# Mutations in a nanobody directed at an NADH dehydrogenase subunit

The target was NADH dehydrogenase [ubiquinone] 1 alpha subcomplex subunit 2 from Ecdysozoa, an accessory subunit of mitochondrial complex I. The modelled site comprised a stretch of β-strand, a helix bearing both charged and aliphatic side chains, and the C-terminal tail.

Target sequence: MASKALKLGPALKEIRIHLCQKSKESLGTREFIQKHYVPIKKSNPKFPILVRECNGVEPKIFARYEFGKESSVSVNNLNAEKVLEVVKELAKGPTK

Starting nanobody (VHH, 118 residues): QLQLVESGGGLVQAGGSLRLSCTASGSSRRMGWFRQGPGKEREFVASILTSAGIPYYADSVKGRFTISRDNAKNTLYLQMNSLKSEDTAVYYCAAKDSLSLNAEWEHWGKGTRVTVSS

Folding the sequences together gives this model.
Amino acid sequence: MASKALKLGPALKEIRIHLCQKSKESLGTREFIQKHYVPIKKSNPKFPILVRECNGVEPKIFARYEFGKESSVSVNNLNAEKVLEVVKELAKGPTK
Amino acid sequence: QLQLVESGGGLVQAGGSLRLSCTASGSSRRMGWFRQGPGKEREFVASILTSAGIPYYADSVKGRFTISRDNAKNTLYLQMNSLKSEDTAVYYCAAKDSLSLNAEWEHWGKGTRVTVSS
Repeated sequence: MASKALKLGPALKEIRIHLCQKSKESLGTREFIQKHYVPIKKSNPKFPILVRECNGVEPKIFARYEFGKESSVSVNNLNAEKVLEVVKELAKGPTK
Repeated sequence: QLQLVESGGGLVQAGGSLRLSCTASGSSRRMGWFRQGPGKEREFVASILTSAGIPYYADSVKGRFTISRDNAKNTLYLQMNSLKSEDTAVYYCAAKDSLSLNAEWEHWGKGTRVTVSS
């Protein structure tokens, strides 16, 4: 429900999620994708969410905003619900 | 302008504990602790996403230090356990309005001194 209500944009243009397919450090990020990706896409059908799996990477979420501004936040060892909270924070914009 | 005031520093024996506080005059997206030891560059200790409460630690303090925040009081804490002589430093509270880990920290306190004796 909470992830289904999440609105992404218009200032936020893209989210990229980097993770390792196998590591325990990325387990919560994999679970986030499994549990929350579809509800978020249903609420934001045209919003790009790019998932990149690479061996050995620490999981991290990148946000691209208007005017080329970017932010990133590590989600290393976070559970799925904390990863969702990071996405919500990034959606608030590049600064407060 | 955001004001940050640290307190709680002092003299403590190795193996002991100390809790630092930092009171902020307003809110920010991220708060953290840095330290500067004698003859050393200032280094990152720990940070927290202010709203989500997600902590991040330097490898040198993981398992020994805990960062936390009281949102109602705009107060940041650093619980330091199992202190070592290497932890002797001036500890600075810092805050920034960007979520990027690479963005410059914009607001700094004056620091509180921690001395760990053997």

Residues are numbered sequentially along each chain, without an antibody numbering scheme. All structures and outcomes came from computational prediction, and none was measured in an assay. Each trial was compared with the parent sequence, meaning the best design up to that point.

## Trial 1: S28Q+Y56N

S28Q+Y56N was predicted to weaken binding greatly. In the parent sequence, binder Ser28 only grazed target Lys96, while binder Tyr56 lay against target Ser74 and hydrogen-bonded to its backbone. Asparagine may be too short to do the same, but the variant could not be placed reliably on the target, and neither mutation could be blamed alone.

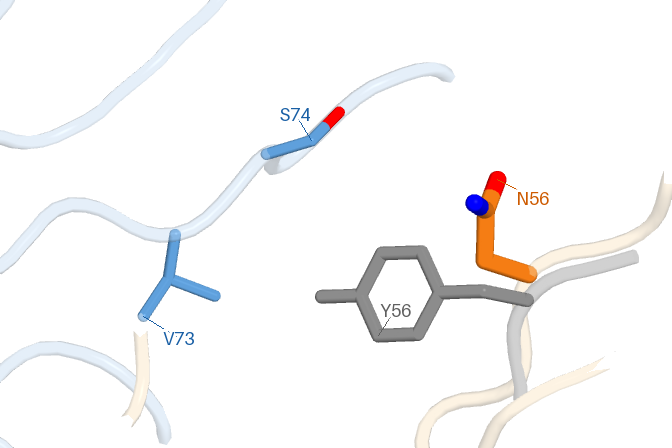
Y56N is shown with the old side chain in gray, the new one in orange, and target Val73 and Ser74 in blue. Dashes in these pictures mark polar contacts in a single prediction; the text counts only contacts that most of the models share.

## Trial 2: S28T

S28T was judged a heavy loss for predicted binding. No dependable complex emerged, and the marginal contact of binder Ser28 with target Lys96 did not explain why an added methyl group cost so much.

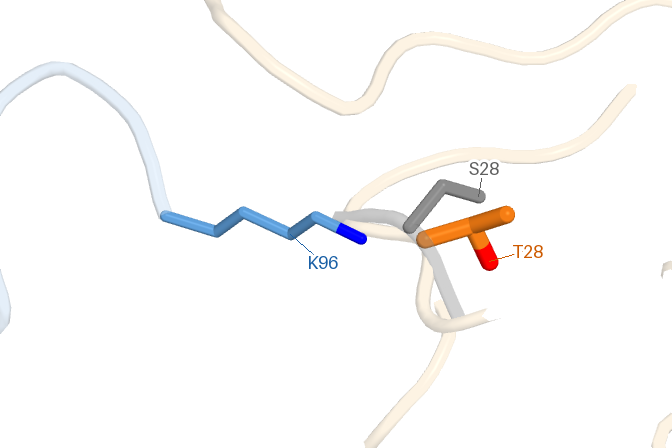
S28T is shown near target Lys96, with the variant laid onto the earlier design's pose.

## Trial 3: R30F+L99I

In the modelled complex, R30F+L99I was an affinity-enhancing change, and both mutations were carried forward. Binder Leu99 had rested against target Glu89 and Leu90. Ile99 kept these contacts, added target Val73 and Pro94, and formed a backbone hydrogen bond with the proline. Its branched shape may have better suited the largely nonpolar surface between strand and helix. Binder Arg30 had brushed target Val73, whereas Phe30 made no consistent contact.

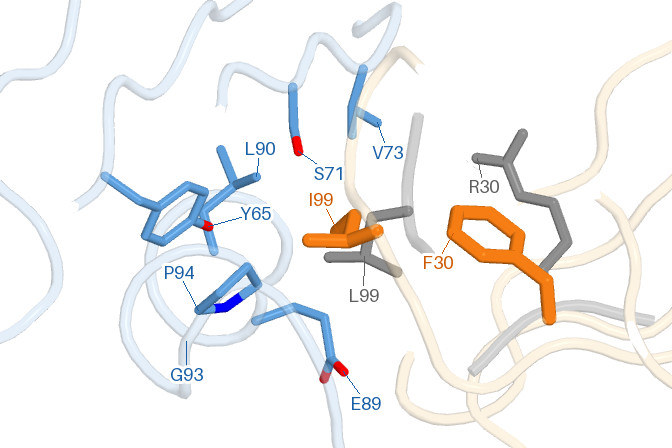
L99I and R30F are shown with target residues including Val73, Glu89, Leu90 and Pro94.

## Trial 4: S51R

The effect of S51R was to lower predicted affinity. Binder Ser51 had hydrogen-bonded to target Glu89. Arginine formed a salt bridge with that glutamate but also approached target Lys92, while binder Arg29, Leu49 and Ala52 lost packing against the helix. Charge repulsion and bulk may have outweighed the new ion pair.

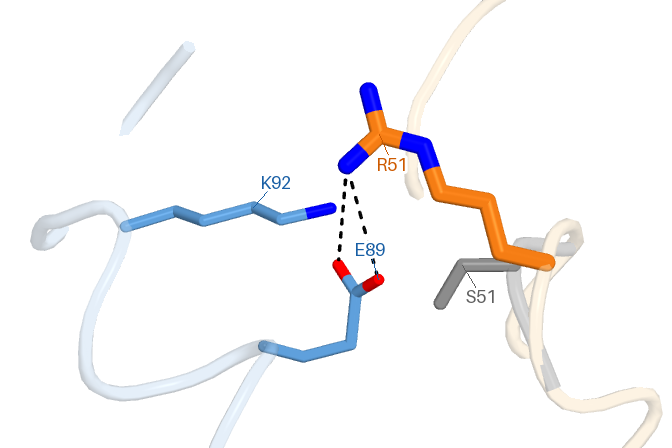
S51R is shown with target Glu89 and Lys92.

## Trial 5: S51K+D97Q

Once S51K+D97Q was made, the predicted interaction was undermined. The mutations removed the hydroxyl that bonded to target Glu89 and the negative charge of binder Asp97, which lay against target Lys96. Either loss could have mattered, but the variant's placement was too uncertain to tell.

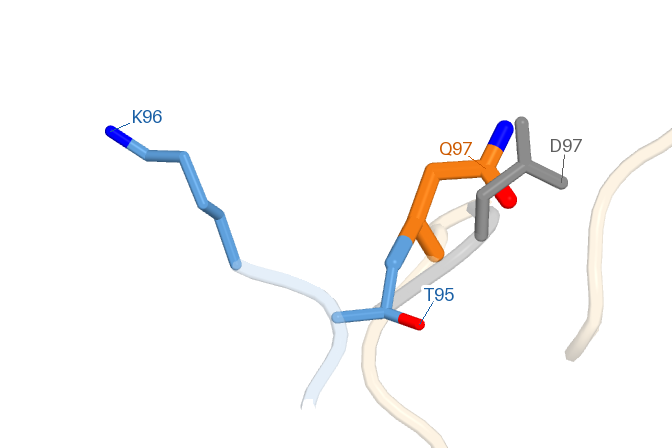
D97Q is shown with target Thr95 and Lys96.

## Trial 6: R29E+A52W

R29E+A52W seemed to diminish predicted affinity sharply, leaving no reliable binding geometry. Binder Arg29 had formed a salt bridge with target Glu89 and a hydrogen bond to the backbone of target Gly93, so charge reversal plausibly turned attraction into repulsion. Tryptophan may also have crowded the helix where binder Ala52 had met target Lys82 and Glu85.

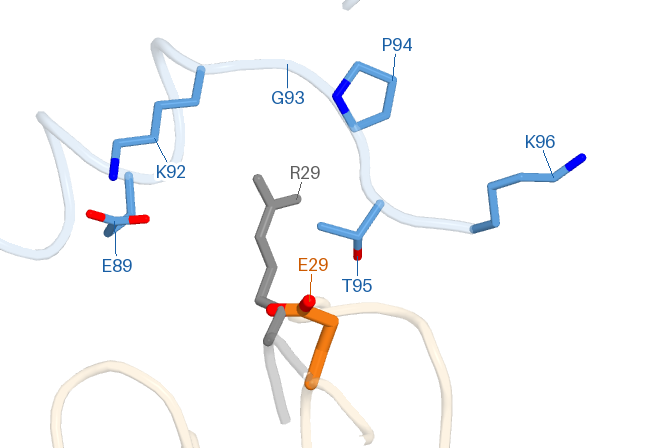
R29E is shown with target Glu89 and Lys92 through Lys96.

## Trial 7: S100R

S100R weakened computed binding. Binder Ser100 had only skimmed target Glu70, Ser71 and Pro94, whereas arginine settled against Ser71. This added contact did not account for the decline.

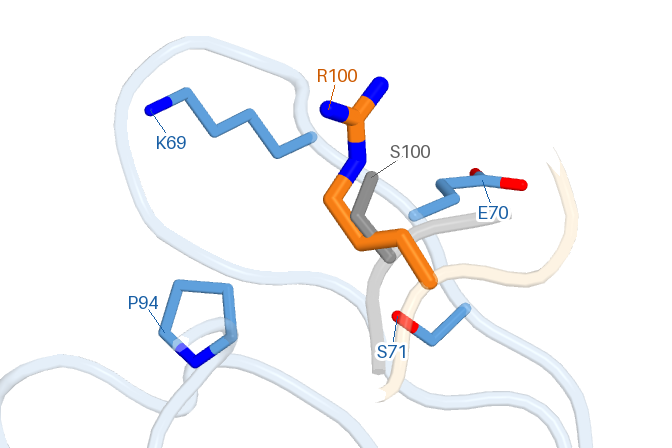
S100R is shown with target Lys69, Glu70, Ser71 and Pro94.

## Trial 8: A52L+L101D

A52L+L101D counted as a large gain for predicted binding, and the variant became the parent sequence. Binder Leu52 gave up alanine's backbone hydrogen bond to target Lys82 but extended its packing from target Glu85 to Val86. Binder Leu101 had scarcely reached target Ser72. Asp101 paired with that residue backbone to backbone, hydrogen-bonded to its side chain and to the backbone of target Ser74, and lay against target Val73. Binder Ser100 also gained a bond to the Ser72 backbone. Fuller helix packing and a polar partner for the strand may both have contributed.

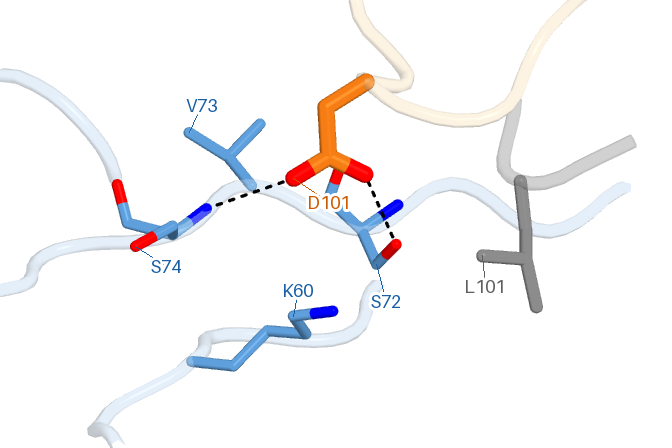
L101D is shown with target Lys60, Ser72, Val73 and Ser74, with the old binder laid onto the new pose.

## Trial 9: I99H

For the modelled complex, I99H was a strongly affinity-reducing change. Histidine hydrogen-bonded to target Glu89 but lost isoleucine's contacts with target Val73, Leu90 and Pro94, and binder Arg29 and Asp97 loosened their hold on the tail. A polar ring was apparently a poor substitute on this hydrophobic patch.

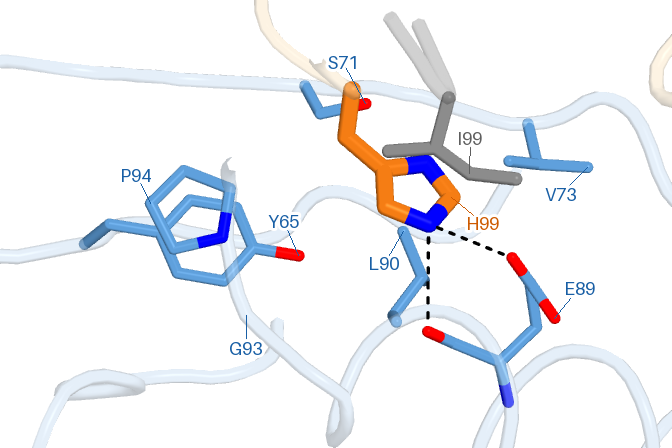
I99H is shown with target residues including Val73, Glu89, Leu90 and Pro94.

## Trial 10: S51K+L52K

The result of S51K+L52K was a much lower expected affinity. Binder Lys51 lost serine's hydrogen bond to target Glu89, and binder Lys52 exchanged leucine's packing for glancing contacts with target Lys82 and Glu85. Neither lysine formed a salt bridge, suggesting that fit mattered more here than charge complementarity.

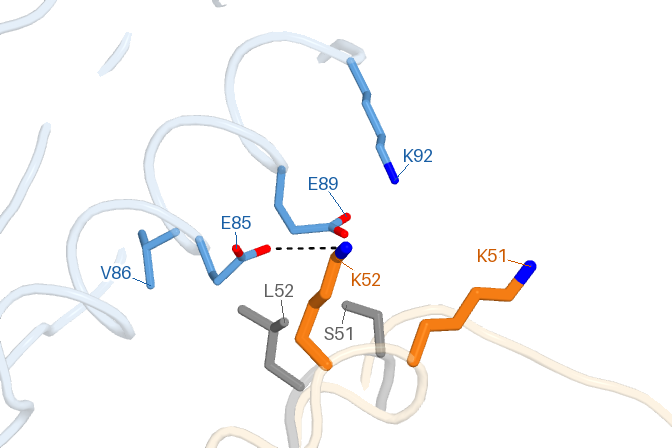
L52K and S51K are shown with target Glu85, Val86, Glu89 and Lys92.

## Trial 11: F30R

With F30R in place, the predicted interaction was strengthened, and this return to the starting residue was kept. Neither side chain contacted the target consistently. Binder Arg29 and Ile54 gained packing on target Thr95 and Lys82, respectively, while binder Ile99 lost target Pro94 and binder Asp101 lost one bond to target Ser72. These mixed shifts left the gain unexplained, although the outcome suggested that L99I had driven the improvement in trial 3.

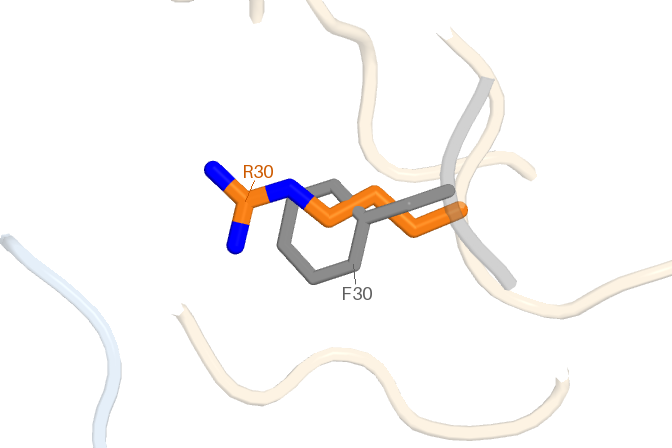
F30R is shown with no target residue close enough to be drawn.

## Trial 12: S27D+S100Y

S27D+S100Y appeared to reduce computed affinity. Binder Asp27 lost the backbone hydrogen bond that serine had made to target Lys96. Binder Tyr100 abandoned serine's contacts with target Ser71 and Ser72 to lie against target Tyr65, Lys69 and Pro94. The new packing apparently did not repay the combined losses.

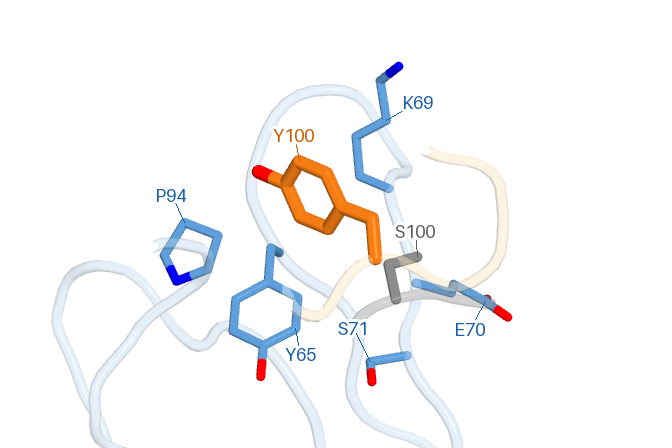
S100Y is shown with target residues including Tyr65, Lys69 and Pro94, with the old binder laid onto the new pose.

## Trial 13: Y56H+S100Q

Y56H+S100Q was predicted to weaken binding severely. Binder His56 did not maintain tyrosine's contacts with target Ser74, and at binder position 100, glutamine traded target Ser71 and Ser72 for Lys69 and Pro94. Losing two attachments to the same strand probably contributed to the drop.

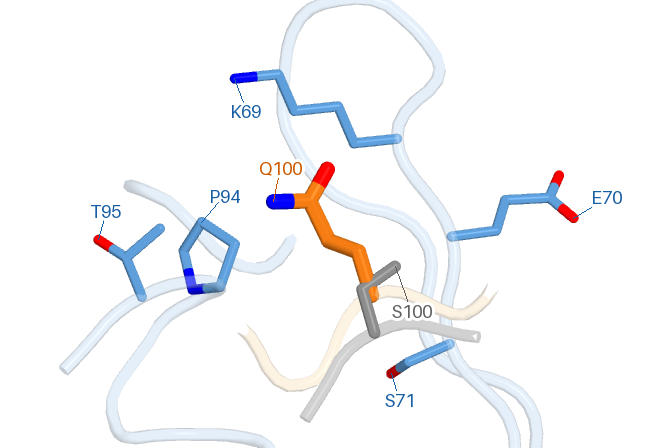
S100Q is shown with target residues including Lys69, Ser71 and Pro94, with the old binder laid onto the new pose.

## Trial 14: D101T

D101T ranked as a loss for predicted binding. Threonine preserved the backbone pairing with target Ser72 but lacked aspartate's packing on target Ser72 and Val73 and its bond to the Ser74 backbone. This implied that the aspartate side chain itself was useful.

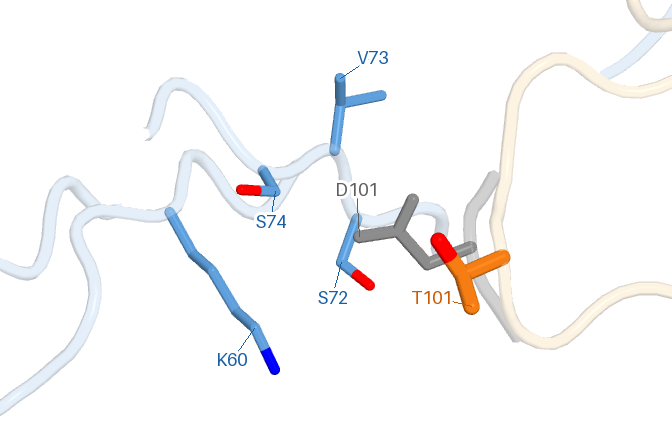
D101T is shown with target Lys60, Ser72, Val73 and Ser74.

## Trial 15: S100E

S100E was computed to be a strongly affinity-reducing change. Binder Ser100 had fitted against target Ser71 and bonded to the Ser72 backbone, while the variant had no trustworthy placement. Repulsion from target Glu70 was possible, but size would better explain why arginine had also fared poorly here.

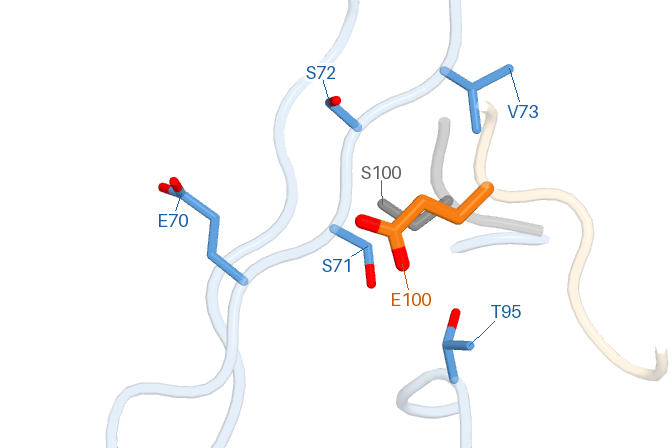
S100E is shown with target Glu70 through Val73 and Thr95.

## Trial 16: Y56S+D97Y

Once Y56S+D97Y was introduced, the modelled interaction was greatly undermined. Binder Ser56 lost tyrosine's hold on target Ser74. Binder Tyr97 kept the backbone bond to target Lys96 but shifted its packing to target Thr95 and, unlike aspartate, offered the lysine no opposite charge. The two effects could not be separated.

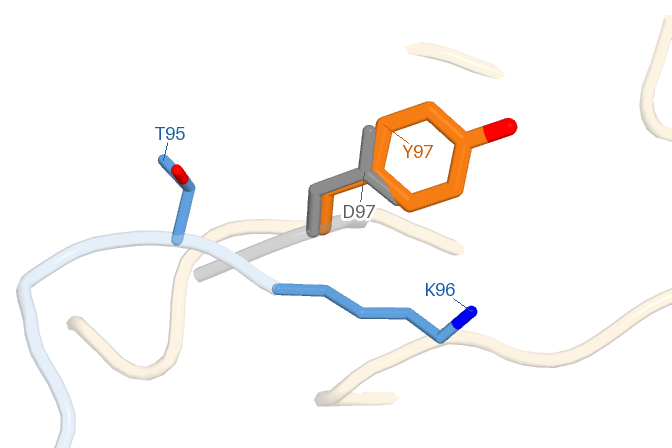
D97Y is shown with target Thr95 and Lys96.

## A52L+L99I+L101D and the preferences of the target

The best design, from trial 11, differed from the start by A52L+L99I+L101D. It ranked far higher in predicted binding, and its interface was modelled with confidence.

Final sequence: QLQLVESGGGLVQAGGSLRLSCTASGSSRRMGWFRQGPGKEREFVASILTSLGIPYYADSVKGRFTISRDNAKNTLYLQMNSLKSEDTAVYYCAAKDSISDNAEWEHWGKGTRVTVSS

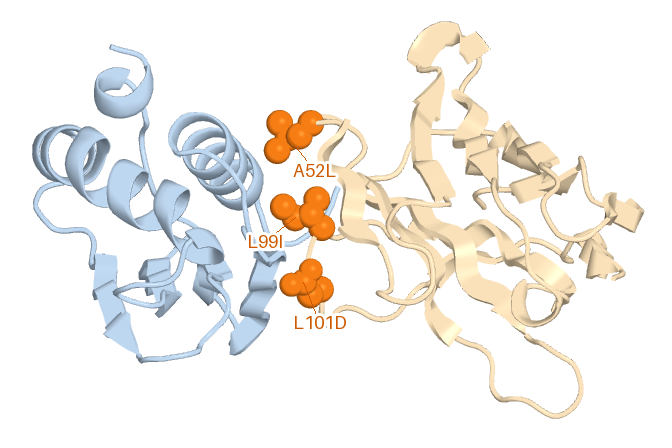
The final complex is shown with the target in pale blue, the binder in pale orange, and side chains that differ from the start as orange spheres.

The predictions favored a binder that engaged helix, strand and tail together. At the helix, they favored aliphatic side chains, with binder Leu52 over target Glu85 and Val86 and binder Ile99 bridging target Leu90 and the strand's Val73. Target Glu89 was held by the small hydroxyl of binder Ser51 and the positive charge of binder Arg29, which also joined binder Ser27 and Asp97 in securing the tail. Along target Ser71 to Ser74, the preferred binder residues could hydrogen-bond to exposed backbone: a long aromatic Tyr56, a small Ser100 and an acidic Asp101.

Single mutations argued against threonine at binder positions 28 and 101, histidine at 99, and long charged side chains at 51 and 100. With less certainty, because the mutations came in pairs, the predictions also disfavored reversing the charge at binder position 29, placing lysine at 52, or shortening Tyr56.